# Nanobody changes against quercetin 2,3-dioxygenase

Target, quercetin 2,3-dioxygenase from Enterobacterales (possibly a single domain): MRLRAAQLVLSPDAREGSLKVFQDMTLSRWALKKDEQSVYPIQAERRVWIQVVHGNVSINGHKAGSSDAFAIWDETALSIHADEDSEILLFDLPPV

Starting nanobody, numbered sequentially rather than by an antibody scheme: EVQLVESGGGLVQAGGSLRLSCVASGIIHISYRMAWYRQPPGNERDWVATIRSGSTKYADSVKGRFTVSRDNAKNTLYLQMNSLEPEDTATYYCWDYFLGIWGQGTLVTVSS

A model of the two together, with the target as the first chain:
Amino acid sequence: MRLRAAQLVLSPDAREGSLKVFQDMTLSRWALKKDEQSVYPIQAERRVWIQVVHGNVSINGHKAGSSDAFAIWDETALSIHADEDSEILLFDLPPV
Amino acid sequence: EVQLVESGGGLVQAGGSLRLSCVASGIIHISYRMAWYRQPPGNERDWVATIRSGSTKYADSVKGRFTVSRDNAKNTLYLQMNSLEPEDTATYYCWDYFLGIWGQGTLVTVSS
């Protein structure tokens, strides 16, 4: 039974079986089925980079496809919608 | 591949105007923080203006003459330069604070 689309890949404390990094960041891989929706809350002052590996996604109403990326500032949450079967990499990053 | 490409530079007489553009390809900004810098011949890169969602700031030397703006639909950053002076001669670069990258620059030459 799949409980969520996201798999944590990198984290500062190696939680959830992820690899440890010595930076204040996480990387998660998201495998989304067409029309799947998800919400990603962003902790205060953090920024997010999302790489679209393949597929087509909409994030907070902005559309992108394969090879596109999102640079995200000053948002408290991301509404992620897959317009088709998609894979994204989500980098949760500290403030600059 | 993410790139910043500046354009709109050229030769202009003192007192004239130019509008510079910086197009970001391969990236979609959801809220943004970007800047213009300039490098006069033989000198260091100097900050010109910063824009982030909801606010702008300018170097004292350009206040009232230059306006930074952004068209989100075109993913394009602009610098409107009015009342140009010979001291404004420089290569102008856009800067993306998220990525920490520069464009290739566009040369502005202001003649007396």

Every structure and outcome here is a prediction, with no measurement behind it.

## Design 1

For the Y32R and F98Y variant, predicted binding deteriorates sharply from the start. The binder's Tyr32 only grazes target Trp73, but Phe98 nestles among target Arg47, Val48, Trp49, Ala71, Ile72, Trp73 and Leu93. An added hydroxyl may suit that largely nonpolar pocket poorly, though the variant has no reliable pose to confirm this.

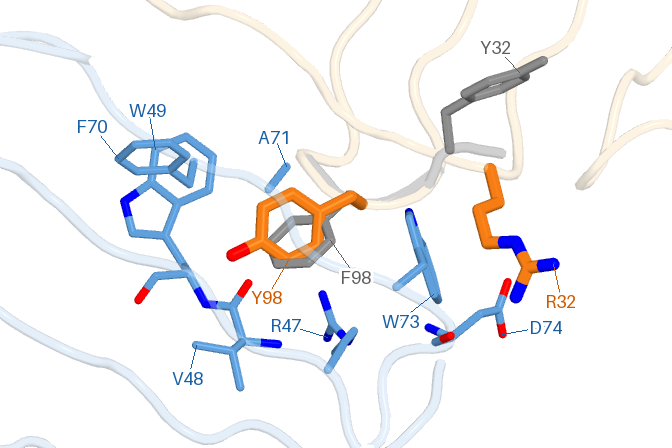
F98Y and Y32R overlaid on the earlier pose, with old side chains gray, new ones orange and target residues, including Trp49 and Trp73, blue. Only one of the repeated predictions is pictured each time, with dashes for its possible hydrogen bonds; some don't hold up in repeat predictions, and the text doesn't count them.

## Design 2

When I30L, S31I and R33L are applied, contact with the target is expected to weaken greatly. Originally, binder Ile30 rests against target Ile59, His62, Phe70, Ile72 and Glu75, Ser31 hydrogen-bonds to target Trp73 and Glu75, and Arg33 forms a salt bridge with target Asp74. The variant cannot be placed with confidence, so which change matters is unclear.

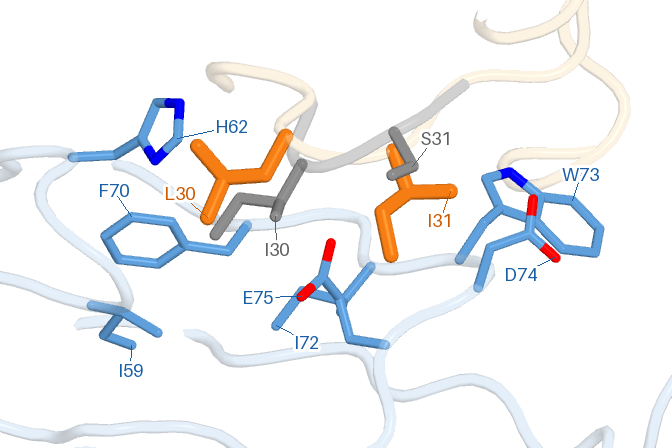
I30L and S31I overlaid on the earlier pose, near target Phe70, Trp73 and Glu75.

## Design 3

Combining I28F, I30F and Y32N is likely a major setback. The binder's Ile28 and Ile30 make backbone hydrogen bonds with target Ala69, Ala71 and Trp73, holding CDR1 alongside a strand. No dependable pose remains, perhaps because the bulky rings crowd that pairing.

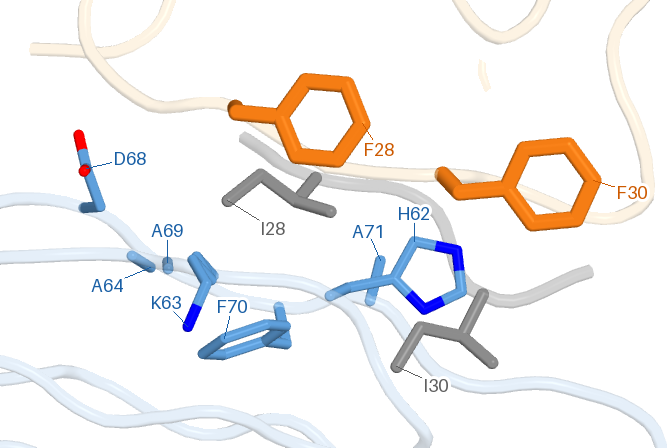
I28F and I30F overlaid on the earlier pose, near target His62, Ala64 and Phe70.

## Design 4

For the Y97A and F98R variant, modelled binding deteriorates. Alanine removes the binder ring that lies against target Trp73, while arginine brings charge to the pocket around target Val48 and Trp49. Either could cost nonpolar packing, but the new pose is too uncertain to tell.

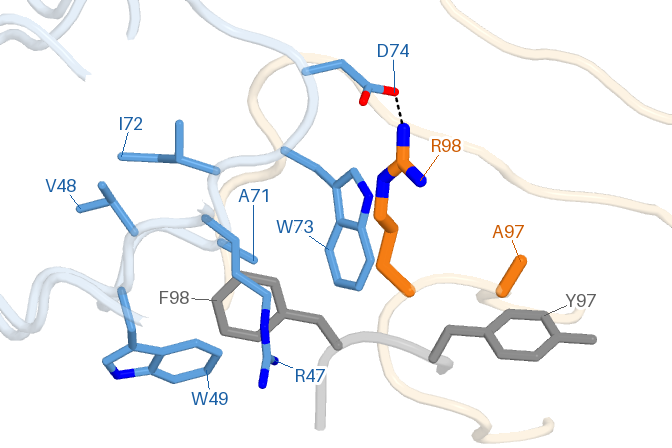
F98R and Y97A beside target Arg47, Trp49 and Trp73.

## Design 5

With I30P, S31T and R52S applied, predicted binding weakens severely, and no clear pose emerges. Proline lacks an amide hydrogen, so it may disrupt the backbone pairing of binder Ile30 with target Ala71 and Trp73. Serine also cannot replace the salt bridge from binder Arg52 to target Asp74.

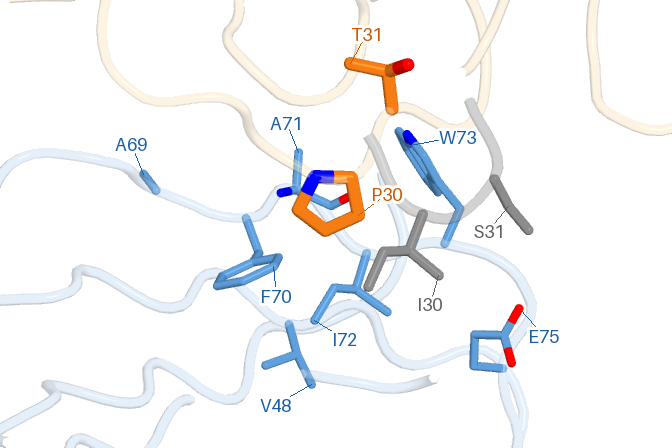
I30P and S31T overlaid on the earlier pose, along target Ala71, Ile72 and Trp73.

## Design 6

The set S31D, R33E and L99E is likely a large step backward. It puts negative charges where the binder meets target Glu75 and Asp74, and another where Leu99 touches target Trp49. Repulsion and lost hydrophobic contact are plausible causes, although the variant's placement is unresolved.

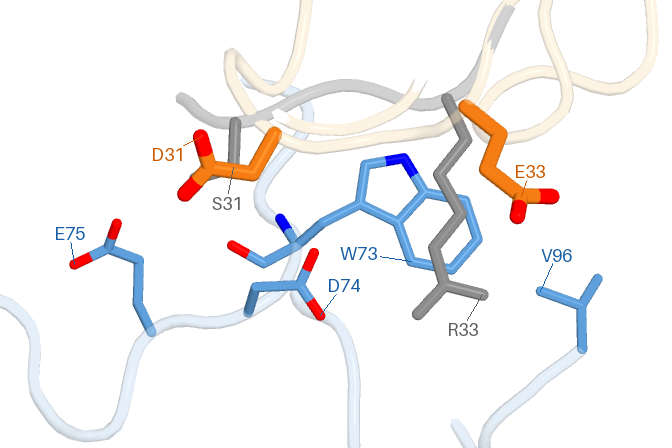
S31D and R33E overlaid on the earlier pose, near target Asp74 and Glu75.

## Design 7

For the F98Y and L99I variant, computed binding falls steeply. Both original binder residues lean on target Trp49, and their replacements yield no trustworthy pose. Sharing F98Y with design 1 makes the hydroxyl a suspect, but isoleucine's different branching could also matter.

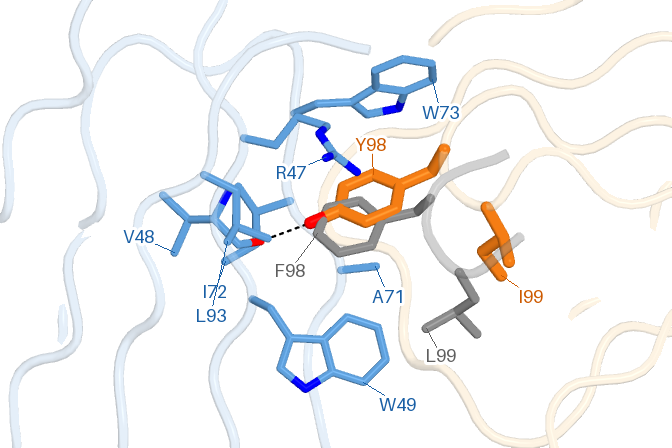
F98Y and L99I beside target Val48, Trp49 and Leu93.

## Design 8

When I28V, S31P and Y97H are applied, binding is expected to persist about unchanged. Binder Val28 keeps the backbone bonds and contact with target His62 and Phe70, but no longer reaches Ala64 or Asp68. Binder Pro31 and His97 both touch target Trp73. The hydrogen bonds of binder Ser31 and the salt bridge of Arg33 disappear, suggesting that they are dispensable. The start remains the running best.

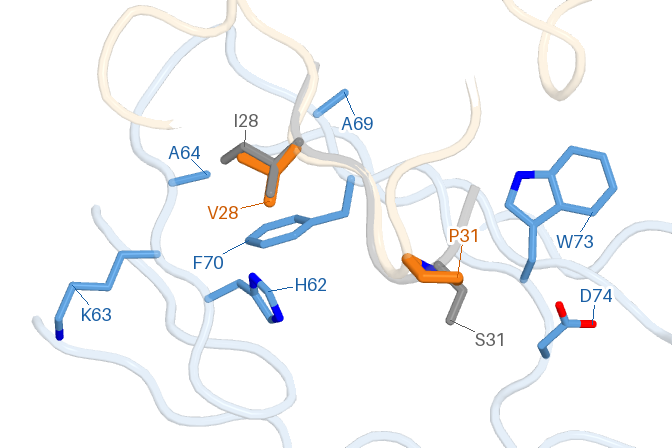
I28V and S31P beside target His62, Phe70 and Trp73.

## Design 9

Pairing I30M with Y97F is likely a wash. Binder Met30 gains contact with target Asn60 but loses Glu75 and the backbone bond to Trp73. Binder Phe97 meets target Trp73 as tyrosine does, and Ser31 now touches target Asp74. Gains and losses may balance, and the pair is not carried forward.

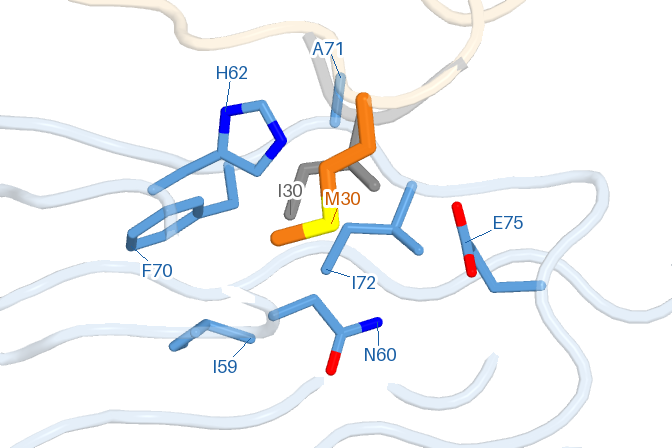
I30M among target Ile59, Asn60, His62 and Phe70.

## Design 10

For the Y97F and G100Q variant, predicted binding improves. Binder Phe97 stays against target Trp73, and Gln100 brushes target Val96, where glycine has no lasting contact. These small differences do not clearly explain the gain. Y97F also appears in the neutral design 9, but neither change is tested alone. Both enter the new running best.

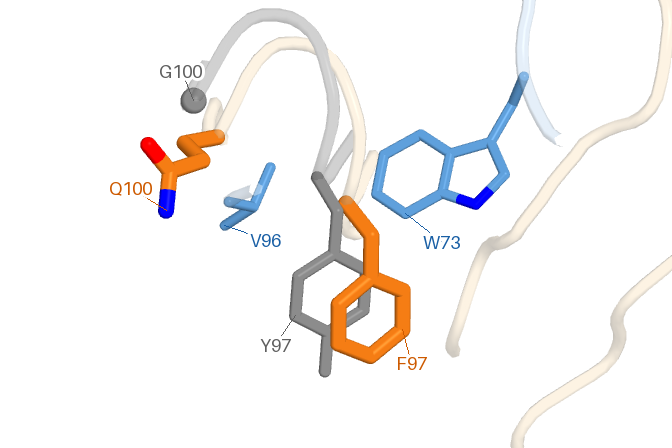
Y97F and G100Q beside target Trp73 and Val96.

## Design 11

When H29I and F97Q are applied, modelled contact with the target weakens. Binder Ile29 hardly reaches target Ala71, which histidine rests against, while Gln97 still meets target Trp73. Binder Ile27 gains contacts along the target strand, but Gly26 loses its backbone bond to target Ala69, and Ile28 and Ile30 lose target Asp68 and Ile59, respectively. Rings may suit the two changed positions better.

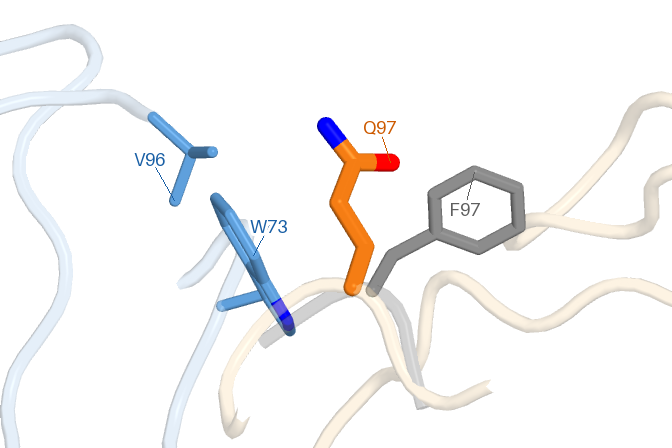
F97Q beside target Trp73 and Val96.

## Design 12

Together, I27V, H29Y and Y32F are likely an improvement. Binder Val27 keeps target Trp49 and adds Ala71, Tyr29 holds histidine's contact with that alanine, and Phe32 skims target Trp73. Better nonpolar fit may outweigh losing the bond from binder Gly26 to target Ala69 and the contact of binder Ile28 with target Asp68. All three changes join the running best.

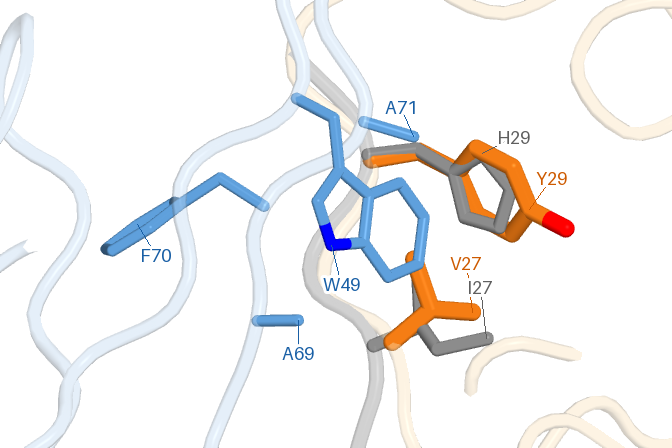
I27V and H29Y beside target Trp49 and Ala71.

## Design 13

For the V27I, R33K and F97H variant, binding is predicted to deteriorate. Binder Ile27 keeps valine's partners, and His97 and Gln100 gain packing against target Val96. However, binder Lys33 makes no salt bridge to target Asp74, and Ile30 loses its backbone bond to target Trp73. Designs 8 and 9 each tolerate one of these losses, so neither is a sufficient explanation.

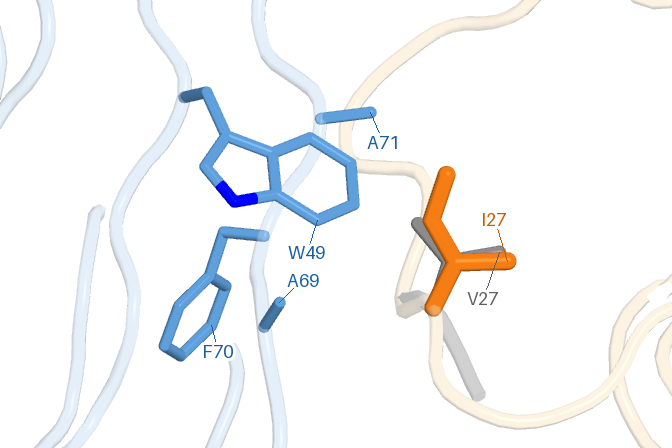
V27I beside target Trp49 and Ala71.

## Design 14

With V27G, F32Y and L99I applied, binding is expected to weaken drastically, and no convincing pose is found. Glycine removes the binder side chain touching target Trp49 and Ala71, while Ile99 reshapes another neighbour of that tryptophan. As in design 7, disturbed packing around target Trp49 is a possible cause.

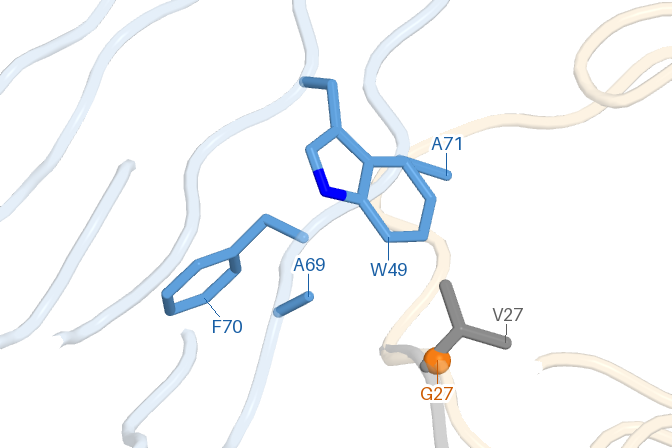
V27G near target Trp49, Phe70 and Ala71.

## Design 15

S31G with R33Y is likely a step forward. Binder Tyr33 gives up the salt bridge to target Asp74 and lies against Trp73 and Val96. Binder Gly31 loses the hydrogen bond to target Glu75 and only grazes Ala71 and Trp73, while binder Phe98 slips off target Ile72. Aromatic packing may be worth more here than the polar links, though glycine's flexibility could also contribute. Both changes pass into the running best.

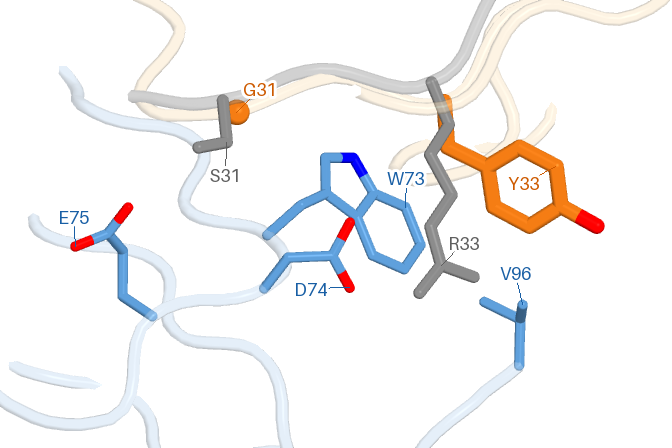
S31G and R33Y beside target Trp73, Asp74, Glu75 and Val96.

## Design 16

For the Y33R, K57D and L99F variant, computed binding declines. Binder Arg33 regains target Asp74 but loses Val96, and binder Arg52 loses its own bridge to that aspartate. Binder Phe99 touches target Ala71 instead of Trp49, which binder Val27 also leaves. Binder position 57 has no lasting target contact either way. The variant seems to exchange one salt bridge for another while uncovering the tryptophan.

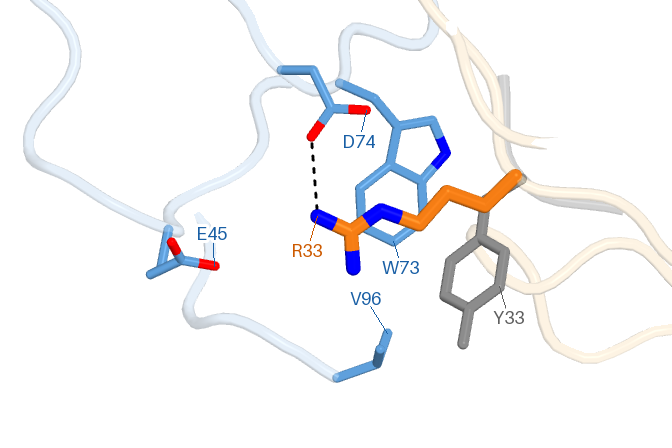
Y33R beside target Trp73, Asp74 and Val96.

## Design 17

When Y29D and F98Y are applied, predicted contact weakens sharply, leaving the pose undefined. Aspartate replaces a binder ring on target Ala71 with a charge. F98Y again accompanies a large loss, as in designs 1 and 7, which suggests that the pocket resists a hydroxyl, although the change is never isolated.

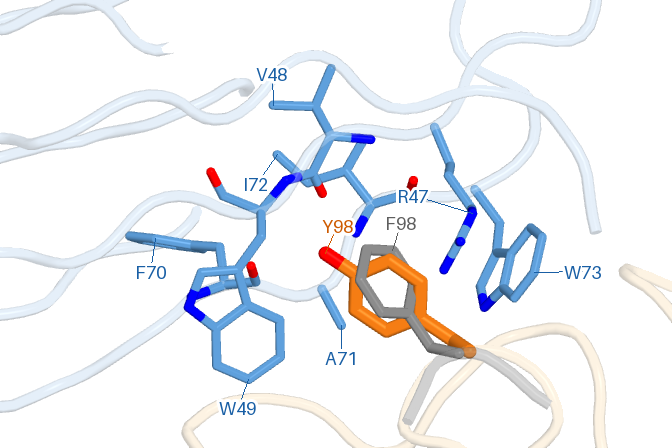
F98Y overlaid on the earlier pose, among target Arg47, Trp49 and Trp73.

## Design 18

I30M plus F98Q is likely a serious setback. Binder Met30 keeps the backbone pairing and trades target Glu75 for Asn60. Binder Gln98 still holds target Arg47 and Ala71 but loses Val48, Trp49, Trp73 and Leu93, and binder Phe97 also leaves target Trp73. Since design 9 tolerates I30M, the underfilled pocket is the more probable cause.

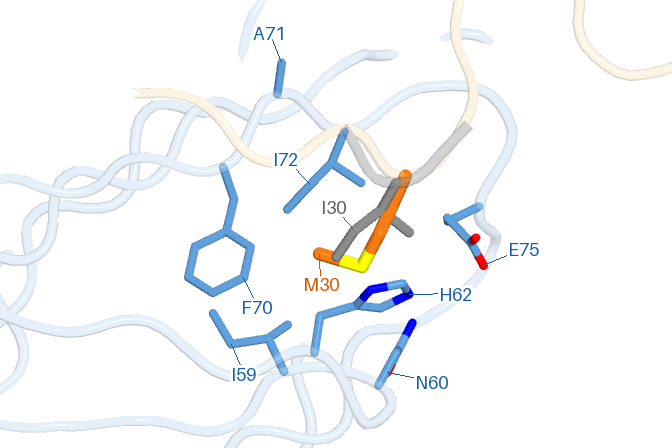
I30M beside target Asn60, His62, Phe70 and Ile72.

## The overall best

Design 15 is the overall best, carrying I27V, H29Y, S31G, Y32F, R33Y, Y97F and G100Q. It is predicted to bind far better than the start, with a confidently modelled interface.

Final sequence: EVQLVESGGGLVQAGGSLRLSCVASGVIYIGFYMAWYRQPPGNERDWVATIRSGSTKYADSVKGRFTVSRDNAKNTLYLQMNSLEPEDTATYYCWDFFLQIWGQGTLVTVSS

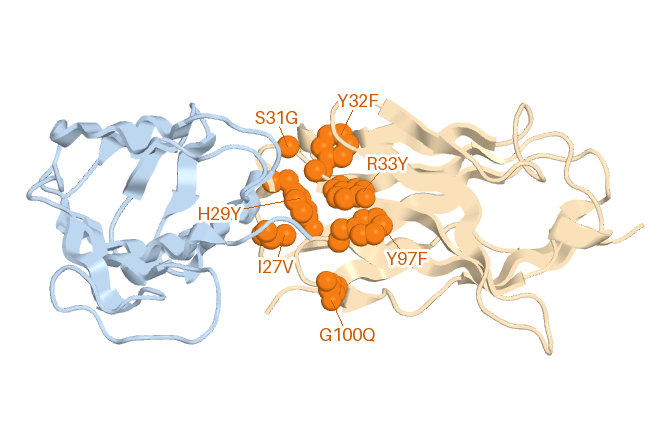
The whole final complex, with the target pale blue, the binder pale orange and side chains that differ from the start as orange spheres.

## What this target wants

The predictions favor a CDR1 that pairs its backbone with the target strand from Ala69 to Trp73. Binder Ile28 and Ile30 carry this pairing, with valine at 28 and methionine at 30 apparently tolerated. The other anchor is binder Phe98, in the pocket bounded by target Trp49 and Trp73; every design replacing it fares worse.

Around these anchors, the predictions favor binder Val27 and Leu99 against target Trp49, Tyr29 on target Ala71, aromatic rings at binder positions 33 and 97 against target Trp73, and a compact residue at 31. Binder Arg52 and Ser53 supply polar links to target Asp74.

They disfavor polar or charged replacements at binder position 98, large rings at 28 and 30, proline at 30, acids facing target Asp74 and Glu75, and lost packing on target Trp49. Because the changes always come in groups, each preference remains an inference.